Q: The target is a DUF3244 domain-containing protein from Bacteroidaceae, with this sequence: MKTKLITLLCVLMSISFCFAQSKDEIEMIKVIKQEGNVVPSSLMEEPRAFLHQPWLSVSLPESKEAVISVQNQLNGRIVYQQAYFHVQGMMIDLSGMPAGTYQLRIEMDGTVYTGTFRL

The starting minibinder is: NEEEDEMMAEVIIKARKFKQMRQIFLQSKQEYEEVKEEQAGQGETEEVQIEKMYLILVYNNYIKLAEDLIQTIKQLLILLN

The two are predicted to dock like this:
Amino acid sequence: MKTKLITLLCVLMSISFCFAQSKDEIEMIKVIKQEGNVVPSSLMEEPRAFLHQPWLSVSLPESKEAVISVQNQLNGRIVYQQAYFHVQGMMIDLSGMPAGTYQLRIEMDGTVYTGTFRL
Amino acid sequence: NEEEDEMMAEVIIKARKFKQMRQIFLQSKQEYEEVKEEQAGQGETEEVQIEKMYLILVYNNYIKLAEDLIQTIKQLLILLN
Repeated sequence: MKTKLITLLCVLMSISFCFAQSKDEIEMIKVIKQEGNVVPSSLMEEPRAFLHQPWLSVSLPESKEAVISVQNQLNGRIVYQQAYFHVQGMMIDLSGMPAGTYQLRIEMDGTVYTGTFRL
Repeated sequence: NEEEDEMMAEVIIKARKFKQMRQIFLQSKQEYEEVKEEQAGQGETEEVQIEKMYLILVYNNYIKLAEDLIQTIKQLLILLN
């Protein structure tokens, strides 16, 4: 009982400390967002994806409907599949997935975009 | 009890995800600053704008994970009381 409470309080204090250190960073991000009011999604003609293991980020050229799937190419298992509505980006947690080659599939407007990556 | 143990495990998992996203956020901010410095004097290039869009995406997820973790801790503290 007491050990669990002490652990939770330490986690809460750690989060608060992280946000206190990030206060200037948060204000800088807000200023950047205001000055670059809109990143023109029309300048991006194709979806983009980046892997910061275990996180996969996907950016769409504009706010659209899209189906995102991730498939393990060795065994053919779809380890992630989600339909998105009115979103321009998402981050997908791939933690716990075995090492190997995976295929990202982005389906929107009748077009399928694919890419491969390694975990 | 079992409910408390399950919620504590959930807190630990969410704390790990928060720490991972914080590292991604700090790295993304550094990458944005590097691209911005490399293109100083060229104004607002497409590359800088794309890096800024990625940084905002990561920041939003970082905040979402922090809020989710804090909410789970609050619920567990109520349960332990």

How does it sit on the target?

A: Every structure and binding change here is computed from a model of the interface, not measured. The binder has two helices. Its M8, F18, L69 and I73 lie against the target's hydrophobic N-terminal stretch, while K52, M53 and I56 meet the target between I32 and M44. Binder M21, I24, Y54, L57 and L65 cover strands bearing target F50, H52, W55 and M91. Binder D5, K17 and K29 form salt bridges with target K4, D93 and E25, respectively.

Q: Call the best design so far the parent. The first step is D5L/Q49R/N61L. Binder D5 pairs with target K4, Q49 grazes target V39, P40 and L43, and N61 rests on target M91. True or false: predicted binding changes very little.

A: False; predicted binding deteriorates, and the parent stays. The variant cannot be placed reliably, so its contacts are unknown. Losing the salt bridge may matter, but any of the three replacements could be responsible.

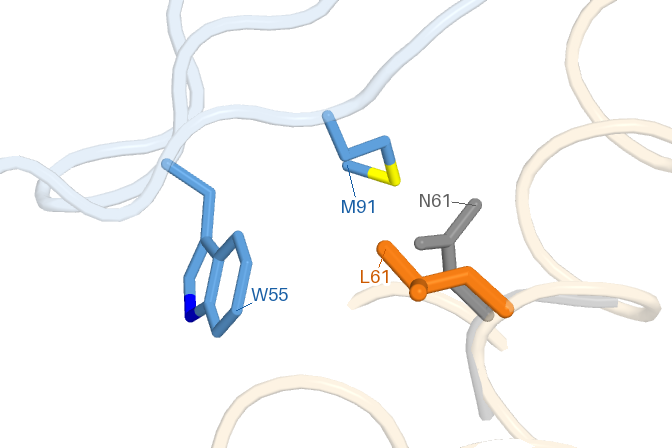
N61L near target W55 and M91, with the old side chain gray, the new one orange and target residues blue. The close-ups each come from a single predicted structure, whose polar contacts are dashed; the text follows the consensus of the predictions, so the two can differ.

Q: Binder Y54 lies against target F50, and Y59 against target I26. Is binding impaired by Y54R/Y59P?

A: Yes, it is predicted to be impaired, with no dependable placement. Arginine puts a charge where two aromatic residues met, and proline, lacking a backbone amide hydrogen, probably disturbs the second helix.

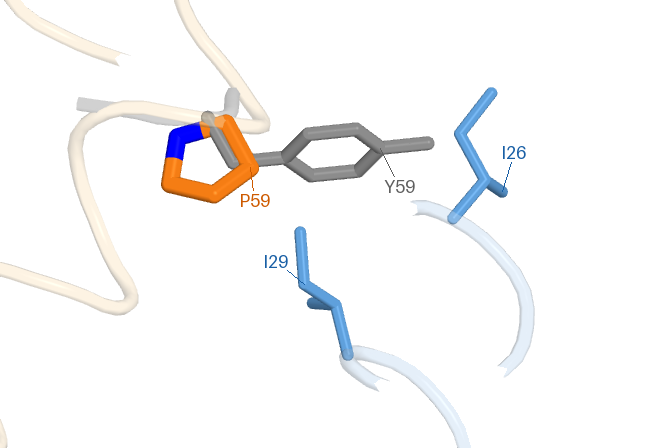
Y59P overlaid on the parent's pose, beside target I26 and I29.

Q: Binder Q20 touches target P54 and hydrogen-bonds to target W55, while L76 meets target L8. With Q20A/L76M, is binding tightened or loosened?

A: Loosened, by the look of the prediction, and the arrangement is uncertain. Alanine cannot make glutamine's side-chain hydrogen bond. That seems a likelier cost than exchanging leucine for another hydrophobic residue, though the two are not separated.

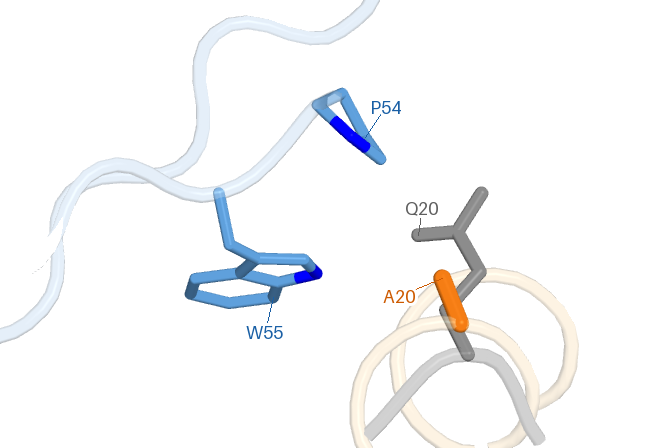
Q20A overlaid on the parent's pose, with target P54 and W55.

Q: Binder I24 contacts target H52 and W55, and L65 meets that same tryptophan. Would I24V/L65F be expected to raise or lower binding relative to the parent?

A: Lower it, most likely. No trustworthy pose emerges. Both replacements stay hydrophobic, so shape may be the issue: valine is a carbon smaller, and phenylalanine may crowd target W55.

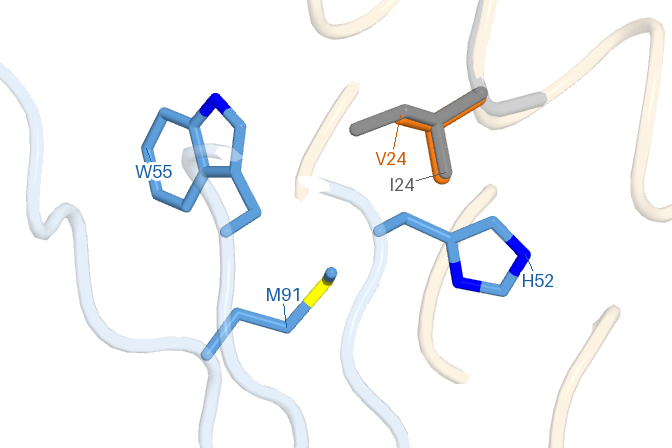
I24V on the parent's pose, among target H52, W55 and M91.

Q: Binder M21 lies against target W55 and M91, and Y62 just brushes target C18 and S22. Say what M21L/Y62R does to the interaction.

A: It loosens the modelled interaction, leaving the new contacts unresolved. Branched leucine may fit less well than flexible methionine, although the new charge at binder position 62 could also contribute.

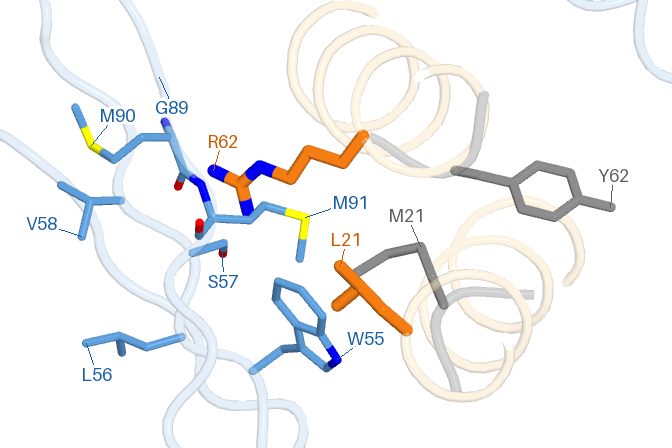
M21L/Y62R on the parent's pose, with target residues including W55, S57 and M91.

Q: I24A/L26Y changes the binder's contact with target H52 and W55, plus a leucine with no steady partner. True or false: compared with the parent, predicted binding hardly moves.

A: False; it deteriorates in the prediction, and the binder's position is unclear. Alanine, like valine, shortens residue 24, suggesting that isoleucine's bulk is useful, though neither replacement comes alone.

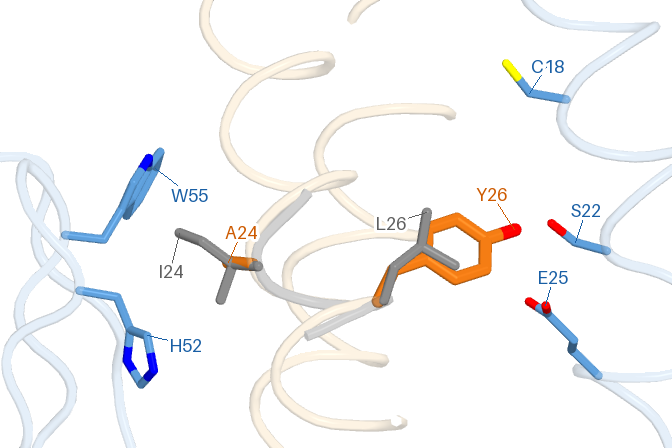
I24A/L26Y on the parent's pose, with target C18, S22, E25, H52 and W55.

Q: Binder E33 has no regular target contact, whereas M21 sits on target W55 and M91. Is binding impaired by M21E/E33L?

A: Yes, computed binding is impaired. There is no reliable structure to inspect, but pressing a carboxylate against two largely nonpolar side chains would probably strip away its water with little compensation.

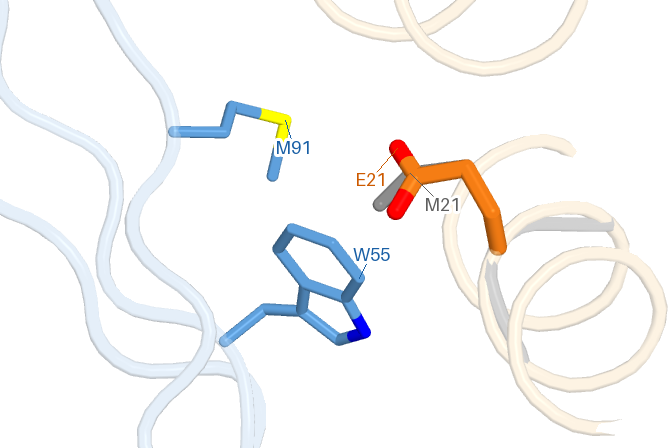
M21E on the parent's pose, beside target W55 and M91.

Q: Binder Y32 has no consistent partner, and L65 leans on target W55. With Y32R/L65H, is binding tightened or loosened?

A: Loosened, going by the model, which settles on no clear arrangement. Histidine and phenylalanine at position 65 both appear in losing variants, so an aliphatic side chain may suit this spot better than a ring.

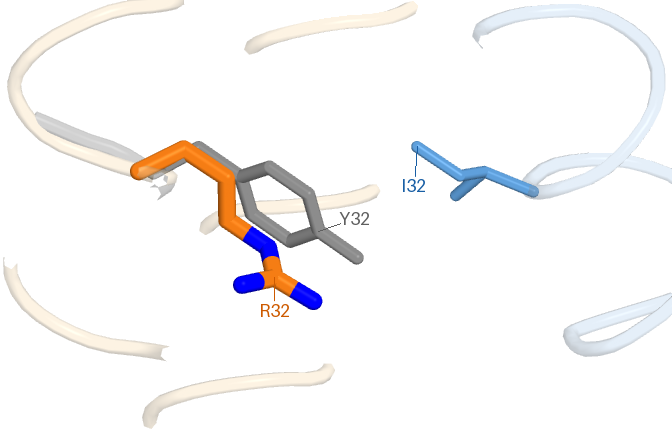
Y32R overlaid on the parent's pose, with target I32.

Q: Binder K17 forms a salt bridge with target D93, and V58 touches target M91. Should K17N/V58K raise or lower predicted binding?

A: Lower it, most likely, so the starting design is still the parent. The variant's predicted placement is doubtful. Asparagine gives up the charge pairing, and lysine brings a charge to a hydrophobic contact; either could hurt.

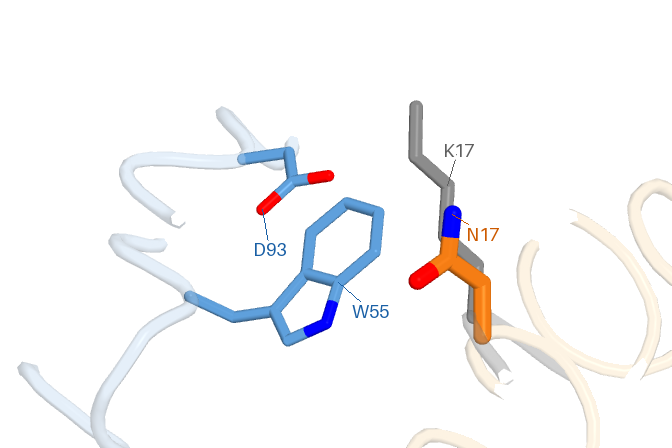
K17N on the parent's pose, near target W55 and D93.

Q: Binder S28 makes no lasting contact, and K52 rests against target I32. Say what S28A/K52V does to the interaction.

A: It tightens the predicted interaction, and this variant becomes the parent. A28 still has no steady partner, and V52 keeps the contact with target I32. Elsewhere, binder I24, F25 and Y32 gain contacts with target M91, E25 and M28, respectively. Alanine may stabilize the helix, and valine may suit a nonpolar neighbor better than lysine does.

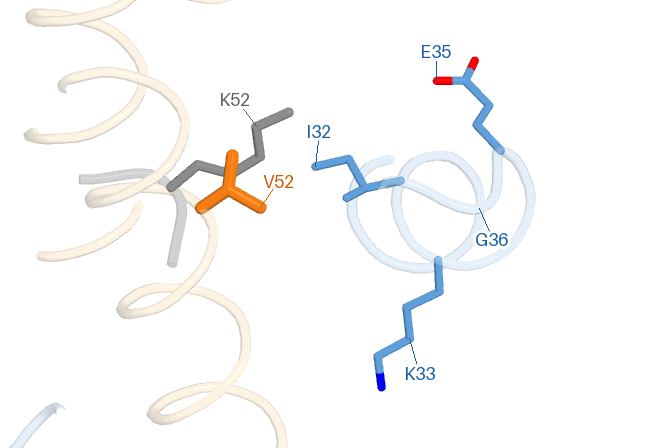
K52V with target I32, K33, E35 and G36.

Q: In this parent, binder Q49 lies against target L43, while Q23 has no stable contact. True or false: Q23E/Q49E changes predicted binding very little.

A: False; predicted binding improves, and both replacements are kept. Neither glutamate holds a steady target contact, but the binder shifts. Its N1 and E4 reach target K4 and its I12 meets target V11, while F18 leaves target I15 and C18, and R22 also leaves that cysteine. Local contacts do not explain the gain.

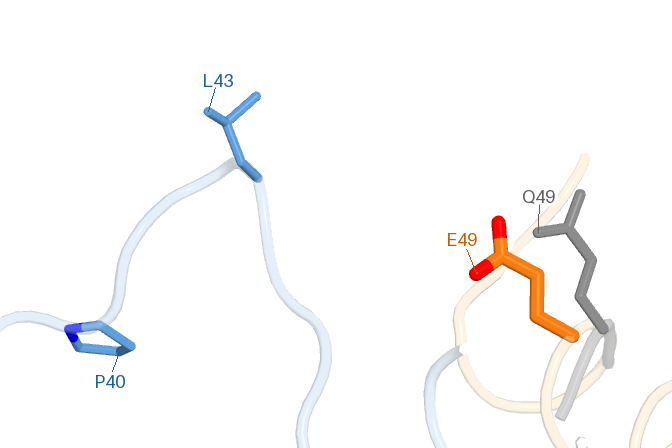
Q49E with target P40 and L43.

Q: Binder Q20 still touches target P54 and hydrogen-bonds to target W55, and E51 forms a salt bridge with target K23. Is binding impaired by Q20L/E51Y?

A: Yes, severely, according to the prediction, so the parent stands. No convincing pose remains. Leucine cannot supply the hydrogen bond, nor tyrosine the negative charge, so two polar anchors are probably lost together.

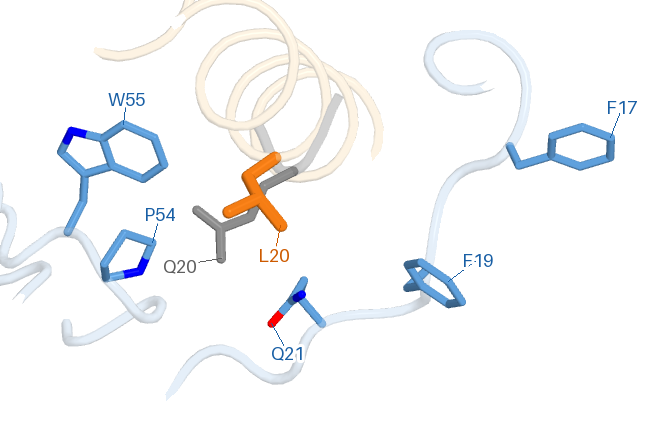
Q20L with target F17, F19, Q21, P54 and W55.

Q: Binder Y54 contacts target K23 and F50, L57 covers target S57 and G89 through M91, and Q20 meets target P54 and W55. With Q20M/Y54L/L57Y, is binding tightened or loosened?

A: Greatly loosened, by the model's account, and the new contacts cannot be read. Plausible costs are the missing glutamine hydrogen bond, the lost ring at position 54 and a tyrosine too large for position 57.

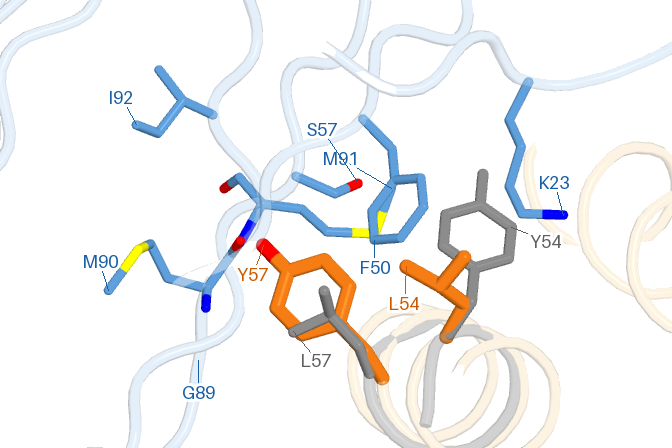
Y54L/L57Y on the parent's pose, with target residues including K23, F50, S57 and M91.

Q: Q20L/Y54H again alters the binder's contacts with target P54 and W55, and with target K23 and F50. Would it be expected to raise or lower binding?

A: Lower it, most likely, and by a lot. In a shifted pose, binder L20 touches target W55 without a hydrogen bond. H54 keeps target F50 and hydrogen-bonds to target H52 and S57, but loses target K23. New hydrogen bonds evidently need not repay what is given up. Each variant replacing Q20 or Y54 has fared worse, suggesting both matter, though neither is changed alone.

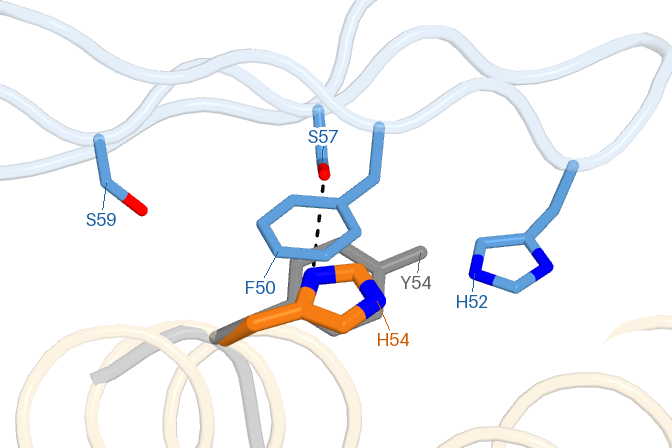
Y54H with target F50, H52, S57 and S59, the parent overlaid on the new pose.

Q: Binder I50 sits on target R48 and F50, and L80 on target M1, K4 and L5. Say what I50W/L80F does to the interaction.

A: Nothing notable; the predicted interaction holds, and the parent is retained. W50 meets target M44, R48 and S59, while F80 adds target L8. As the pose shifts, binder F18 and R22 regain their earlier contacts, but N1 and E4 lose target K4. The larger rings seem to trade one set of contacts for another.

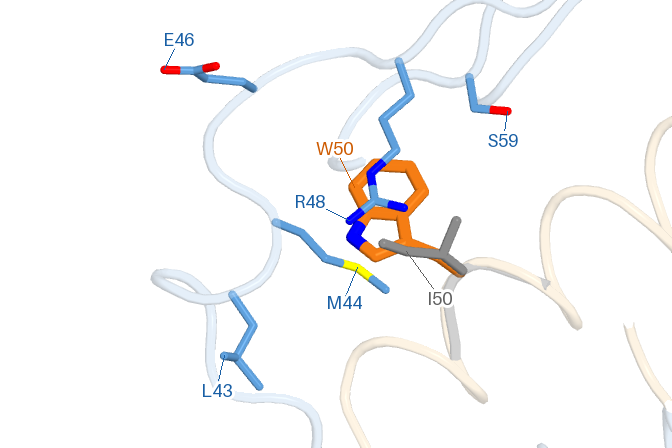
I50W in the new pose, with target L43, M44, E46, R48 and S59.

Q: Binder K19 only skims target V11 and S14, and M53 rests on target F50 and S59. True or false: K19F/M53N leaves predicted binding much like the parent's.

A: False; computed binding improves, making this the new parent. F19 lies against target I15, and N53 has no steady contact. Binder Q27 gains target H52 and I12 gains target L8, while some contacts lapse, including binder L57 with target S57. The new hydrophobic contact could help, or removing methionine could let the helices settle better.

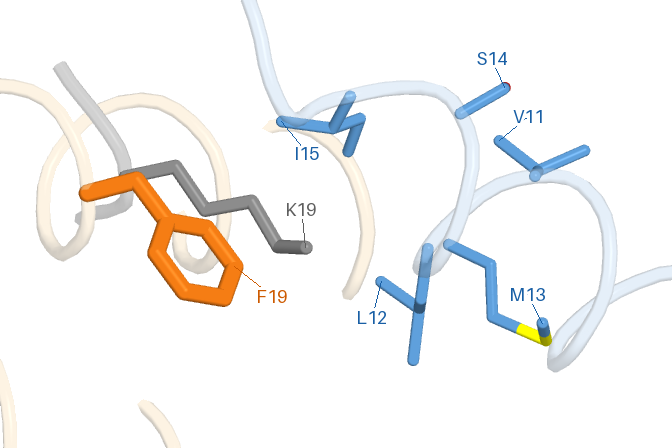
K19F beside target V11 through I15.

Q: Neither N53 nor Q75 of the binder consistently touches the target. Is binding impaired by N53I/Q75E?

A: Yes, heavily impaired in the prediction, and both are discarded. I53 meets target M44 and F50, while E75 remains unengaged. The pose moves: binder F18 gains target I15, C18 and F19, but K17 loses target W55 and I12 loses target L8 and V11. A hydrophobic residue at 53 may draw the binder into a poorer arrangement, which would fit the gain when methionine is removed.

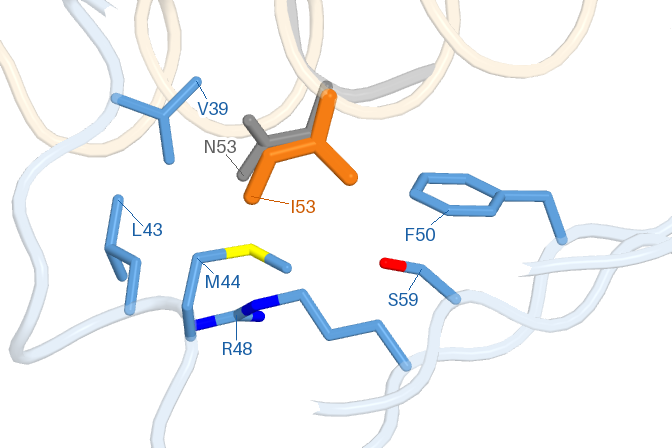
N53I in the new pose, with target residues including M44, R48, F50 and S59.

Q: Binder N1 grazes target K4, F19 contacts target I15, and R22 has no regular partner. With N1S/F19R/R22A, is binding tightened or loosened?

A: Tightened, by the look of the prediction, and all three pass into the parent. None of the new residues contacts the target steadily, and binder I12 loses target L8, so the contacts leave the gain unexplained. The phenylalanine at 19 appears dispensable.

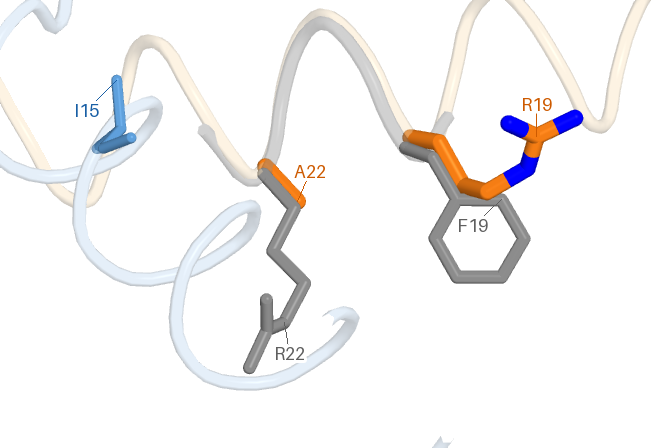
F19R/R22A with target I15.

Q: Binder E46 forms a salt bridge with target R48, and V58 and N61 both touch target M91. Would E46I/V58A/N61G be expected to raise or lower binding?

A: Lower it, most likely, so the parent is kept. In the model, I46 meets target L43 instead, A58 scarcely reaches target M91, and G61 has no steady contact. Binder Y54 gains target S57 and M91, apparently too little to offset the lost salt bridge and packing. Glycine may also weaken the helix.

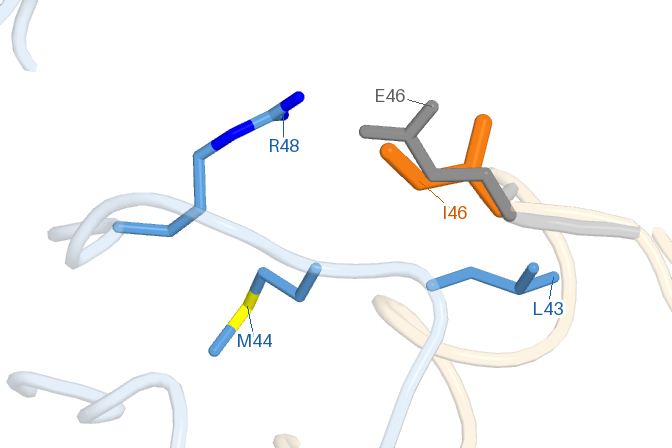
E46I in the new pose, with target L43, M44 and R48.

Q: Which design comes out best overall?

A: The one carrying N1S/K19R/R22A/Q23E/S28A/Q49E/K52V/M53N relative to the start: SEEEDEMMAEVIIKARKFRQMAEIFLQAKQEYEEVKEEQAGQGETEEVEIEVNYLILVYNNYIKLAEDLIQTIKQLLILLN

Its predicted binding is far better than the starting design's, and its interface is modelled with confidence. That interface centers on the target's strands and nearby loops, with no steady contacts left on the hydrophobic N-terminal stretch. None of the replaced residues is among its steady contacts, so their benefit is probably indirect.

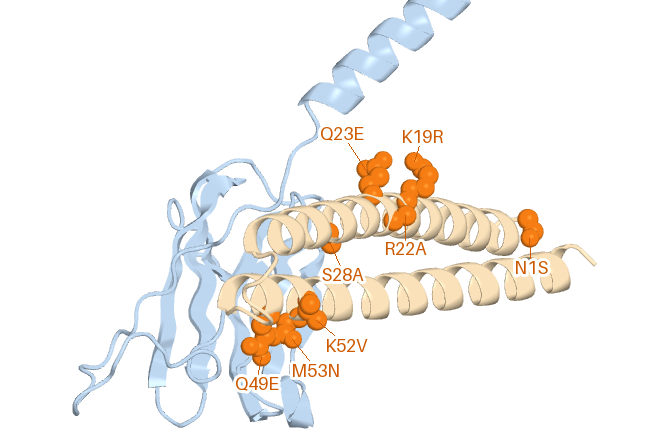
The whole final complex, target pale blue and binder pale orange, with side chains that differ from the start as orange spheres.

Q: What does this target want from a binder?

A: The predictions favor a closely fitted, mostly hydrophobic cover over target W55 and M91: flexible M21, aliphatic I24, L57, V58 and L65, and N61 alongside. Aromatic Y54 lies on target F50 and K23, and I50 on target R48. Around these they favor polar anchors: binder Q20 hydrogen-bonded to target W55, Q27 to the backbone of target Q21, K17 paired with target D93, E46 with target R48, and E31 and E51 with target K23.

They disfavor shrinking or charging the hydrophobic core, putting rings at 57 or 65, replacing Q20 or Y54, and introducing proline or glycine into the second helix. Position 53 seems better left polar, even though a hydrophobic residue there touches more of the target. Since the replacements all come in groups, each preference remains an inference.